Side-chain swaps in a nanobody modelled against a LINE-1 type transposase domain

The starting design was a 124-residue nanobody (VHH), modelled with its CDR3 against a strand of the target, its CDR1 and CDR2 along a neighbouring helix, and part of its framework also in contact. The target was LINE-1 type transposase domain-containing 1 from Muraenolepis orangiensis, possibly a single domain of that protein.

Target sequence: MGPLSATDIISDPHGRDHVDDIENRSRRSNLRIVNIPEGSENGKDPVKFIAELLVECVGPDVFTEPPELERAHRSLATKPKDGKPARPFVVRFLRFQQREAALRWSRNHEVKFQGSPLRFYPDLSSALARKRAEYNGVKQALYKKGVRFRLMHPARLVVTFEAQTFTFDSPEEAQEFYKRRVAKE

Starting nanobody: QVQLQESGGGLVQAGGSLKLSCTASGLISNLFAMGWFRQIARKKREFVASIGPGGERINYLDSVKGRFIISRDDAKNTLYLQMNSLKPEDTAVYYCAADEGDIDAKDWEDYEYWGQGTQVTVSS

Predicted structure:
Amino acid sequence: MGPLSATDIISDPHGRDHVDDIENRSRRSNLRIVNIPEGSENGKDPVKFIAELLVECVGPDVFTEPPELERAHRSLATKPKDGKPARPFVVRFLRFQQREAALRWSRNHEVKFQGSPLRFYPDLSSALARKRAEYNGVKQALYKKGVRFRLMHPARLVVTFEAQTFTFDSPEEAQEFYKRRVAKE
Amino acid sequence: QVQLQESGGGLVQAGGSLKLSCTASGLISNLFAMGWFRQIARKKREFVASIGPGGERINYLDSVKGRFIISRDDAKNTLYLQMNSLKPEDTAVYYCAADEGDIDAKDWEDYEYWGQGTQVTVSS
């Protein structure tokens, strides 16, 4: 690996897209947990603390044993003063299906930890937000035709058309589908 | 990142009205389907109303049609539910939900983002 300068890598659009792809793929197994009181993890391994919290707070049919977590930590912000909202935890599951199960369960049930209501959210980066915005043109075109669509994590467009489901990982492919199949109808 | 927060719940007498609000932050575009669900203890969340991008594709649970009005103000990133002629069976925790797309969905599984809920209690 000969070192290209950091400037060369930074100005290479392919390099930026590759870094964004790696970051986005690693975030699909991430969960943000909001409202865990500051200090709840003091004196404990944060990974073990969150794994045990998930067993306690998510229904026993979802986690009969602690889920495997690769990483768990507070977001990188200054610790808030008393009375201010706690920093969210960013939690990376080893298994994507366990992350999905936790998020799905939280959509149907109140999640509490020691009296504090918790909220689970997907973890989206600003780079991922920009990539998802690249679909805006085709989304508006589909919308005008009354075609159902859904932009799913990380940046995957799912279109329901003629009782069939079509999935696209790029706006270019989605736009070609629109021109070929939808615009004529 | 998208976060939703409901407000406007409370205690109201039968026949009364409430207006729920849901403020969204972190929205990337205005092409979000948004909706209201409600949950009576230990049951799954029940669909109440949905509204698509631009204020179109409005759907209601049959039992609330004519009494509830869903609307959205994209300039304020706020979803509303005007609830009129409230009945005791409308008592529930009301949740705001959102998903990026134009979906005509009545199932809670179709929505990725959720608020924490606001209690609505309708007394006899």

All structures and effects on binding described here came from prediction, not measurement. Residues are numbered sequentially along each chain rather than by an antibody scheme.

The target presented many basic side chains. In CDR3, the binder's Asp99 formed a salt bridge with target Arg150, its Glu100 with target Arg132 and Lys139, and its Glu109 with target Arg104. Binder Glu100 and Asp102 also made backbone hydrogen bonds to target Leu151 and Phe149, respectively. Each variant was made from, and compared with, the best design so far, called the incumbent. Swapped residues always belong to the binder.

For Ser29Phe in CDR1 with Ile103Leu and Tyr111Trp in CDR3, the model suggested poorer recognition of the target. Ile103 had rested against target Arg150, while Ser29 and Tyr111 had only grazed the surface. The variant added bulk at both glancing positions, but it had no reliable pose from which to identify a cause.

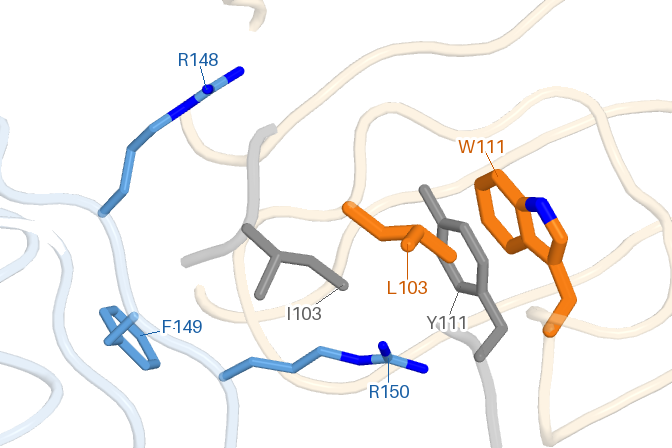
Ile103Leu and Tyr111Trp near target Arg148, Phe149 and Arg150, with old side chains in gray, new ones in orange and target residues in blue. The close-ups each come from a single predicted structure, whose polar contacts are dashed; only those that persist from model to model count as bonds in the text.

In the variant combining Gly54Val in CDR2 with Asp104Tyr and Tyr113Phe in CDR3, predicted binding was weaker than in the incumbent. The original residues had brushed target Tyr143, Arg148 and the Leu124/Arg132 pair, respectively. The swaps removed a flexible glycine, a negative charge and a hydroxyl, and the uncertain model could not distinguish their effects.

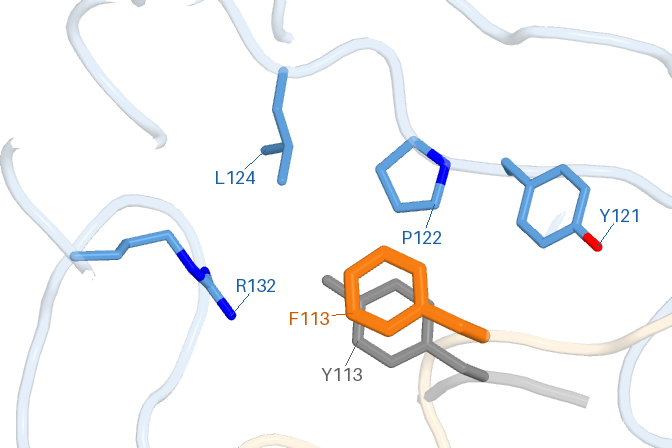
Tyr113Phe near target Tyr121, Pro122, Leu124 and Arg132.

With the CDR3 swaps Asp102Gly, Asp104Pro and Tyr113Thr, the predicted interface was far worse than the incumbent's. Asp102 had lain against target Tyr143 and Phe149, and glycine offered no side chain to take its place. Proline could also have constrained the loop, although no dependable pose was available to show this.

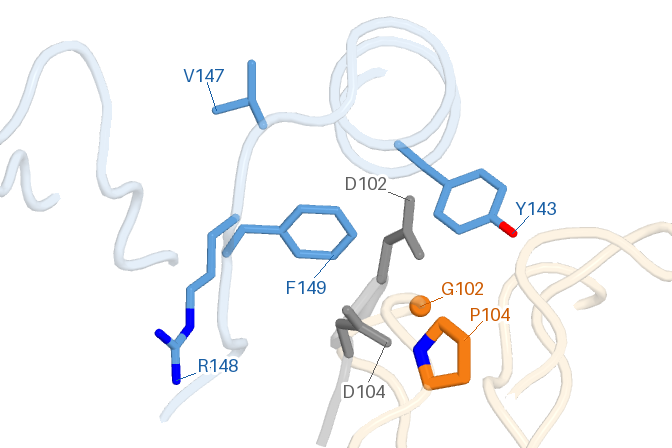
Asp102Gly and Asp104Pro near target Tyr143, Val147, Arg148 and Phe149.

Gly101Thr, Asp102Val and Trp108Ile, all in CDR3, were together predicted to hinder recognition. Binder Trp108 had covered target Arg104, Arg107 and Asn108, and Gly101 had lightly touched target Phe149 and Arg150. The binder could not be placed with confidence. Losing the broad indole ring, or adding β-branched residues where the loop met the target strand, might have contributed.

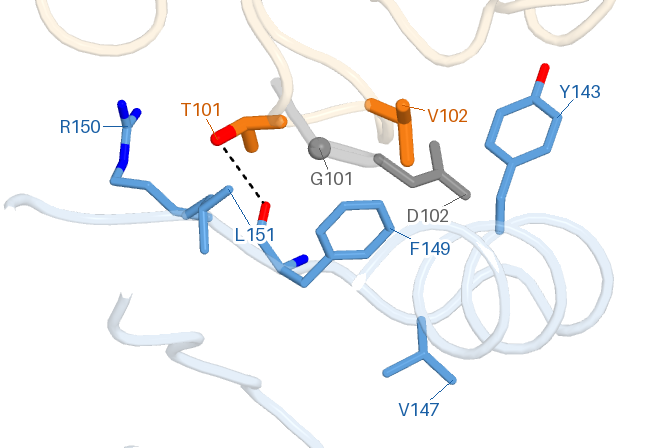
Asp102Val and Gly101Thr near target Tyr143, Phe149, Arg150 and Leu151.

In the variant carrying Leu31Tyr in CDR1 with Gly101Val and Glu109Asp in CDR3, the modelled association was much weaker. Leu31 had leaned on target Lys139 and Gln140, and Glu109 had paired with target Arg104, a partner that a shorter acid might not reach. Both variants that filled out Gly101 fared badly and lacked a settled pose, but neither isolated that swap.

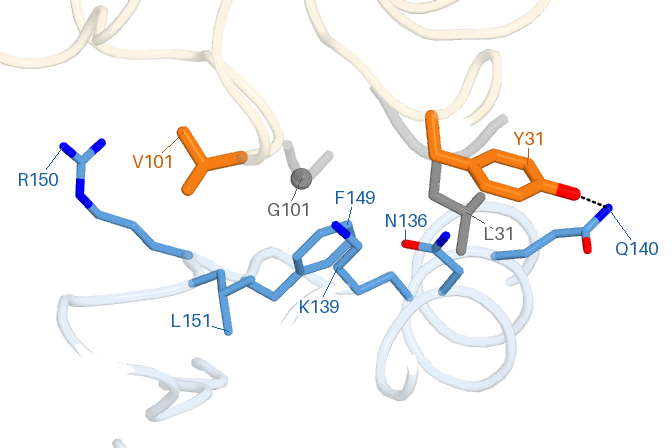
Leu31Tyr and Gly101Val near target Lys139, Gln140, Phe149 and Arg150.

The interface predicted for Arg57Tyr alone was far poorer than the incumbent's. This CDR2 arginine had hydrogen-bonded to the backbone of target Gly146, in the loop after the helix. No trustworthy pose emerged, but a stiff phenol was plausibly a poor substitute for a long, flexible hydrogen-bond donor.

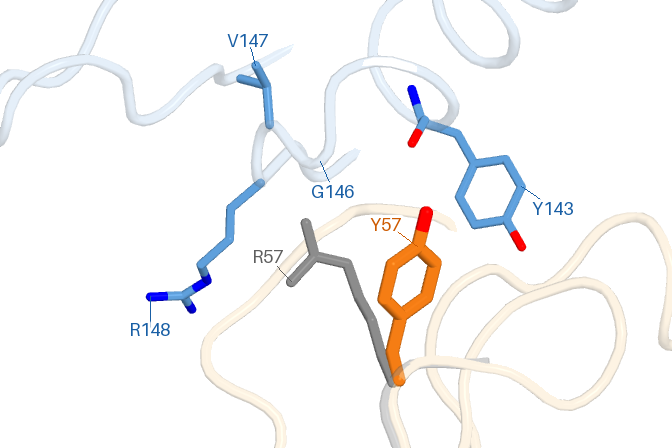
Arg57Tyr near target Tyr143, Gly146, Val147 and Arg148, with the variant laid onto the earlier design's pose.

For Asp102Phe in CDR3, the model suggested greatly enhanced recognition. Phenylalanine kept the backbone hydrogen bond to target Phe149 and the packing on Tyr143 and Phe149, and extended that packing to Gly146, Val147 and Arg148. A flat, nonpolar ring apparently suited this aromatic-lined corner between helix and strand better than a small carboxylate. In CDR1, binder Ser29 and Asn30 gained contacts with target Ala133 and Asn136, respectively, while binder Leu31 lost its packing on the helix. This variant became the incumbent, and Phe102 was carried forward.

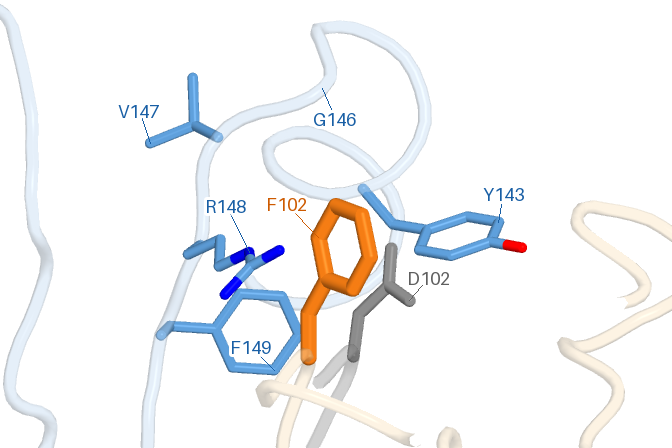
Asp102Phe among target Tyr143, Gly146, Val147, Arg148 and Phe149.

In the Ile28Leu, Phe102Tyr and Tyr111Ala variant, predicted binding was much weaker than in the incumbent. Ile28 in CDR1 had sat on target Ala129 and Ala133, and Tyr111 had skimmed target Arg107. Tyrosine at 102 added a hydroxyl that might have been hard to accommodate, but three swaps and an unresolved pose left the cause open.

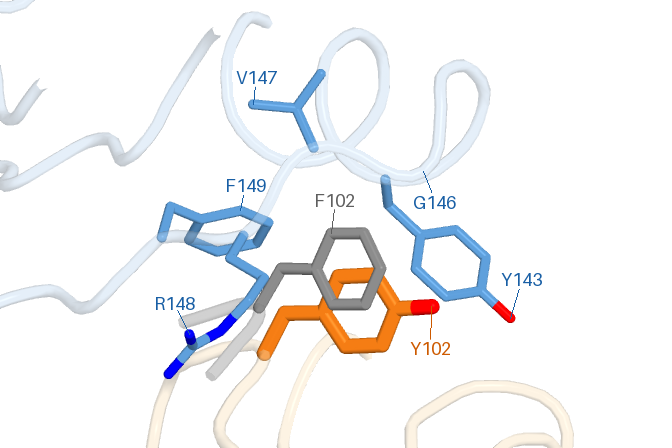
Phe102Tyr near target Tyr143, Gly146, Val147, Arg148 and Phe149.

With Asn30Met, Asp110Glu and Tyr111Phe, the computed interface was far worse. Asn30 had packed on target Asn136 and hydrogen-bonded through its backbone to Asn136 and Lys139. Asp110 in CDR3 had held target Arg150 by a salt bridge and a backbone hydrogen bond. Longer side chains at these positions might have disturbed those contacts, though the binder's placement was too uncertain to tell.

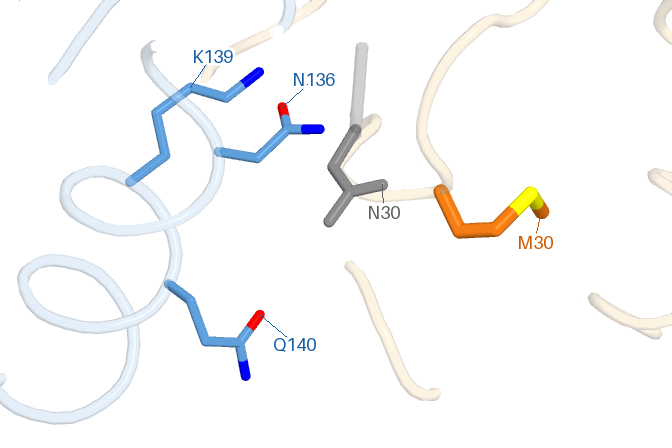
Asn30Met near target Asn136, Lys139 and Gln140.

Asn30Asp alone was predicted to hinder recognition severely. Despite being nearly the same shape as asparagine, aspartate lost the contacts with target Asn136 and Lys139 and only grazed Gln140. Binder Leu31 now packed on the helix, while binder Phe32 lost its packing on target Lys139 and Gln140. The neutral amide seemed to help set the arrangement of CDR1, and a nearby lysine was not enough to make an acid favourable.

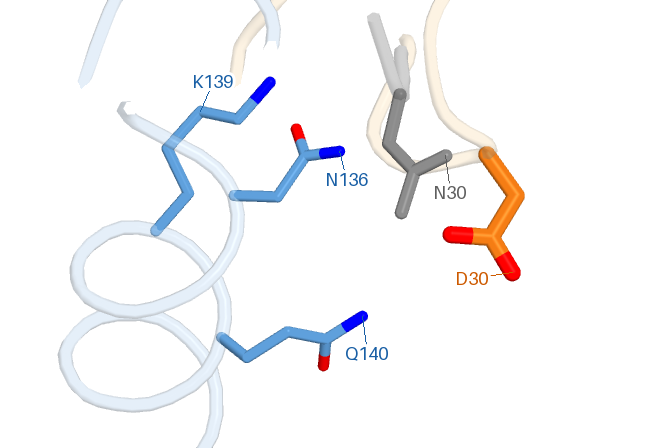
Asn30Asp near target Asn136, Lys139 and Gln140.

In the Asp104Leu variant, the modelled association was much weaker than in the incumbent. Binder Asp104 had made only glancing contact with target Arg148, and the variant had no credible pose, so contacts did not explain the loss. The aspartate may have shaped CDR3 or offset the target's positive charge, consistent with the poor showing of the earlier variants that replaced it.

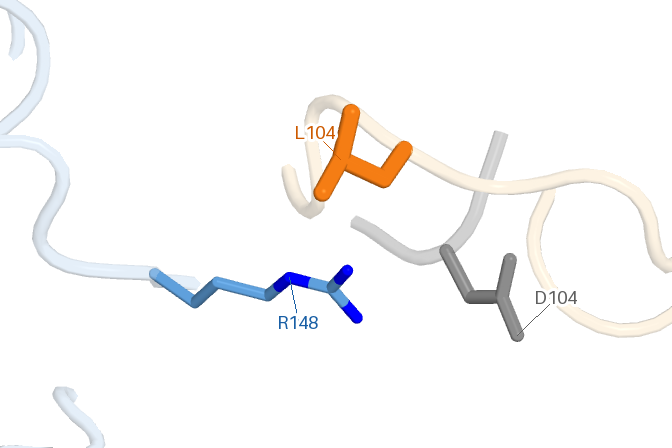
Asp104Leu near target Arg148, with the variant laid onto the earlier design's pose.

The predicted interface for Phe102Asn was worse than the incumbent's. Asparagine retained the backbone pairing with target Phe149 and added hydrogen bonds to the backbone of Val147 and Phe149, but no longer packed on Tyr143, Gly146 or Val147. Binder Ser29 and Asn30 also lost contacts with the helix. The extra hydrogen bonds apparently did not make up for the ring's coverage.

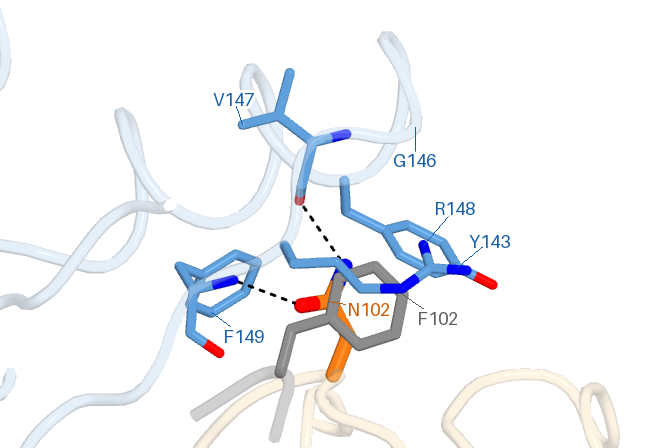
Phe102Asn among target Tyr143, Gly146, Val147, Arg148 and Phe149.

For Asp110Asn, the model suggested essentially unchanged recognition, and the incumbent was retained. The salt bridge to target Arg150 disappeared, while the hydrogen bond from the binder's backbone persisted. The charge at this position therefore seemed dispensable when size and shape were preserved.

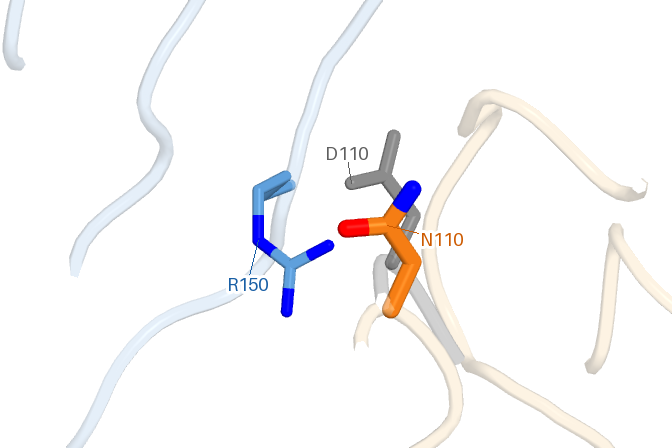
Asp110Asn beside target Arg150.

In the variant combining Pro53Ile in CDR2 with Phe102Asp and Asp110Leu, predicted binding was weaker. Ile53 packed on target Tyr143, as proline had, and made a backbone hydrogen bond to it. Leu110 kept only the backbone hydrogen bond to target Arg150. Asp102 formed a salt bridge with target Arg148 but gave up the ring's wider packing. That loss fitted the earlier comparison of aspartate with phenylalanine, although the other swaps could have contributed.

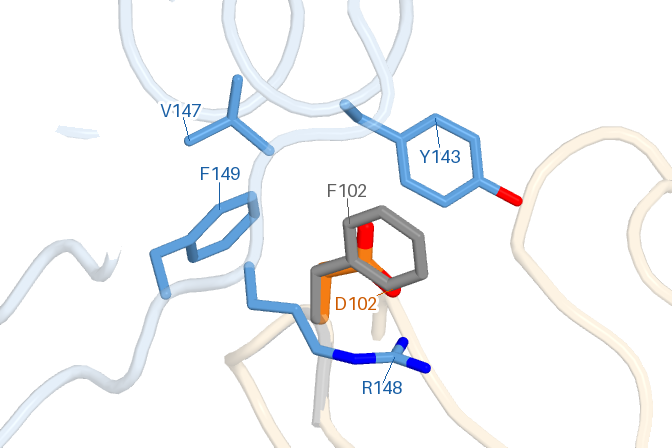
Phe102Asp near target Tyr143, Val147, Arg148 and Phe149, with the old binder laid onto the new pose.

With Ile28Val, Phe32Tyr and Phe102Ile, the computed interface was far poorer than the incumbent's. Phe32 in CDR1 had nestled against target Lys139, Gln140, Tyr143 and Phe149, sharing the last two with binder Phe102. Altering both rings may have disrupted this aromatic cluster, but no reliable pose was obtained, and the smaller residue at 28 could also have mattered.

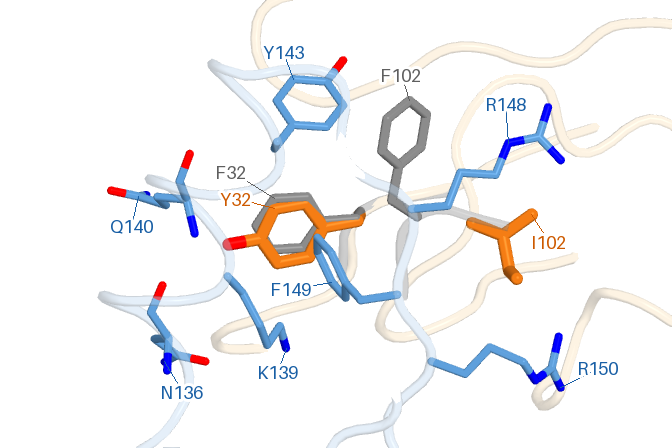
Phe32Tyr and Phe102Ile near target Lys139, Gln140, Tyr143 and Phe149.

Ser29Gln, Ile103Leu and Asp110Glu were together predicted to impair recognition. Leu103 still packed on target Arg150, and Glu110 kept the salt bridge to it but lost the backbone hydrogen bond. Gln29 traded serine's contacts with target Ala133 and Lys139 for a backbone hydrogen bond to Asn136, while binder Asn30 moved from Asn136 towards Ala129 and Ala133. Either the rearranged CDR1 or the lost bond at 110 could have been responsible.

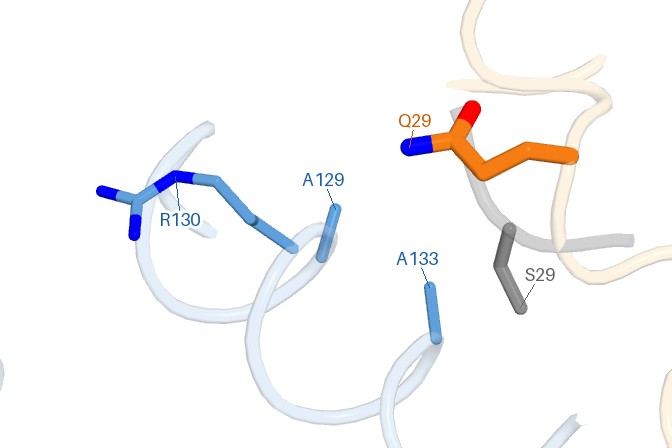
Ser29Gln near target Ala129, Arg130 and Ala133, with the old binder laid onto the new pose.

In the Tyr113Arg variant, predicted binding was about as strong as in the incumbent, which was kept. Tyrosine had scarcely touched target Arg132, and arginine brought a like charge close to it. The pose shifted, with binder Gln1 losing its packing and binder Ile103 gaining a backbone hydrogen bond to target Arg148. This position appeared tolerant, perhaps because it lay at the edge of the interface.

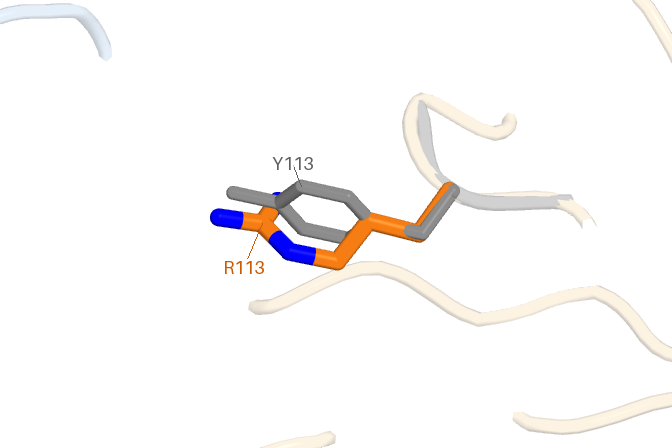
Tyr113Arg, with the old binder laid onto the new pose and no target residue close enough to be drawn.

With Ile28Trp in CDR1 and Pro53Trp and Glu56Arg in CDR2, the predicted interface was better than the incumbent's. Proline had packed only on target Tyr143, whereas Trp53 spanned Gln140, Tyr143 and Lys144 and made a backbone hydrogen bond to Tyr143. Arg56 lay against target Tyr143 and Lys144, despite sharing the lysine's charge, where glutamate had hardly made contact. Trp28 made no steady contact, and CDR1 exchanged several contacts as the pose shifted. Broader coverage of the helix end was a plausible source of the gain, but no swap was tested alone. All three were carried forward.

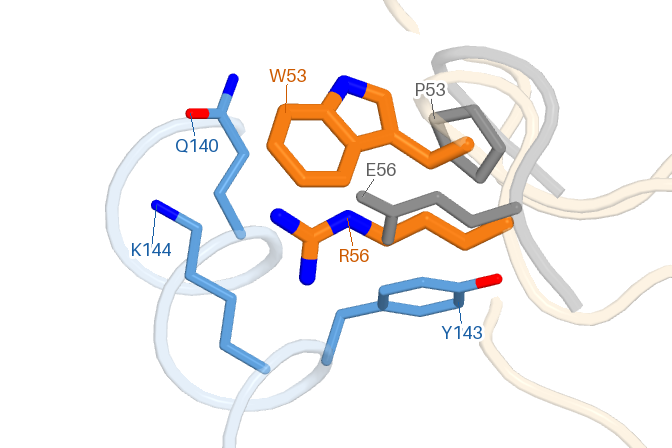
Pro53Trp and Glu56Arg near target Gln140, Tyr143 and Lys144, with the old binder laid onto the new pose.

The best design overall thus carried Ile28Trp, Pro53Trp, Glu56Arg and Asp102Phe. Its interface was confidently modelled and predicted to be far better than that of the starting design.

Final nanobody: QVQLQESGGGLVQAGGSLKLSCTASGLWSNLFAMGWFRQIARKKREFVASIGWGGRRINYLDSVKGRFIISRDDAKNTLYLQMNSLKPEDTAVYYCAADEGFIDAKDWEDYEYWGQGTQVTVSS

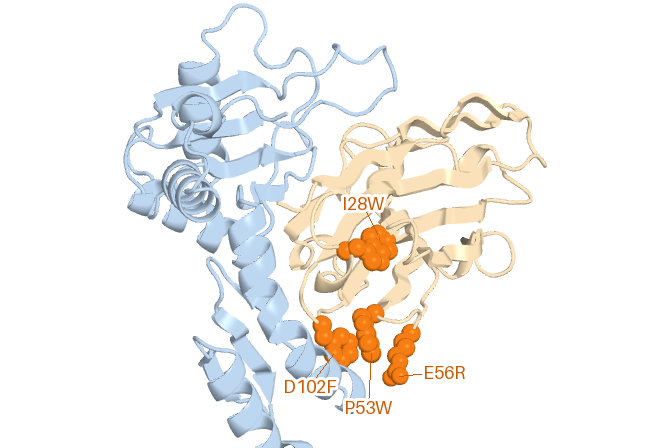
The final complex, with the target in pale blue, the binder in pale orange and the side chains that differ from the start as orange spheres.

Overall, the predictions favoured broad packing around target Tyr143 and Phe149. The best-supported choice was phenylalanine at binder position 102, with its backbone paired to target Phe149. Binder Phe32, Trp53 and Arg56 added to this patch, with weaker evidence for each individually. The models also favoured keeping a neutral amide at 30 against the helix, a long hydrogen-bond donor at 57 and aspartate at 104. Binder Glu100, Asp110 and Glu112 paired with target Arg132, Arg150 and Arg107, respectively, although asparagine served about as well at 110. The swaps to avoid on these predictions were small polar residues at 102, aspartate at 30, tyrosine at 57 and leucine at 104. Even on this basic surface, the models favoured close-fitting side chains over added negative charge.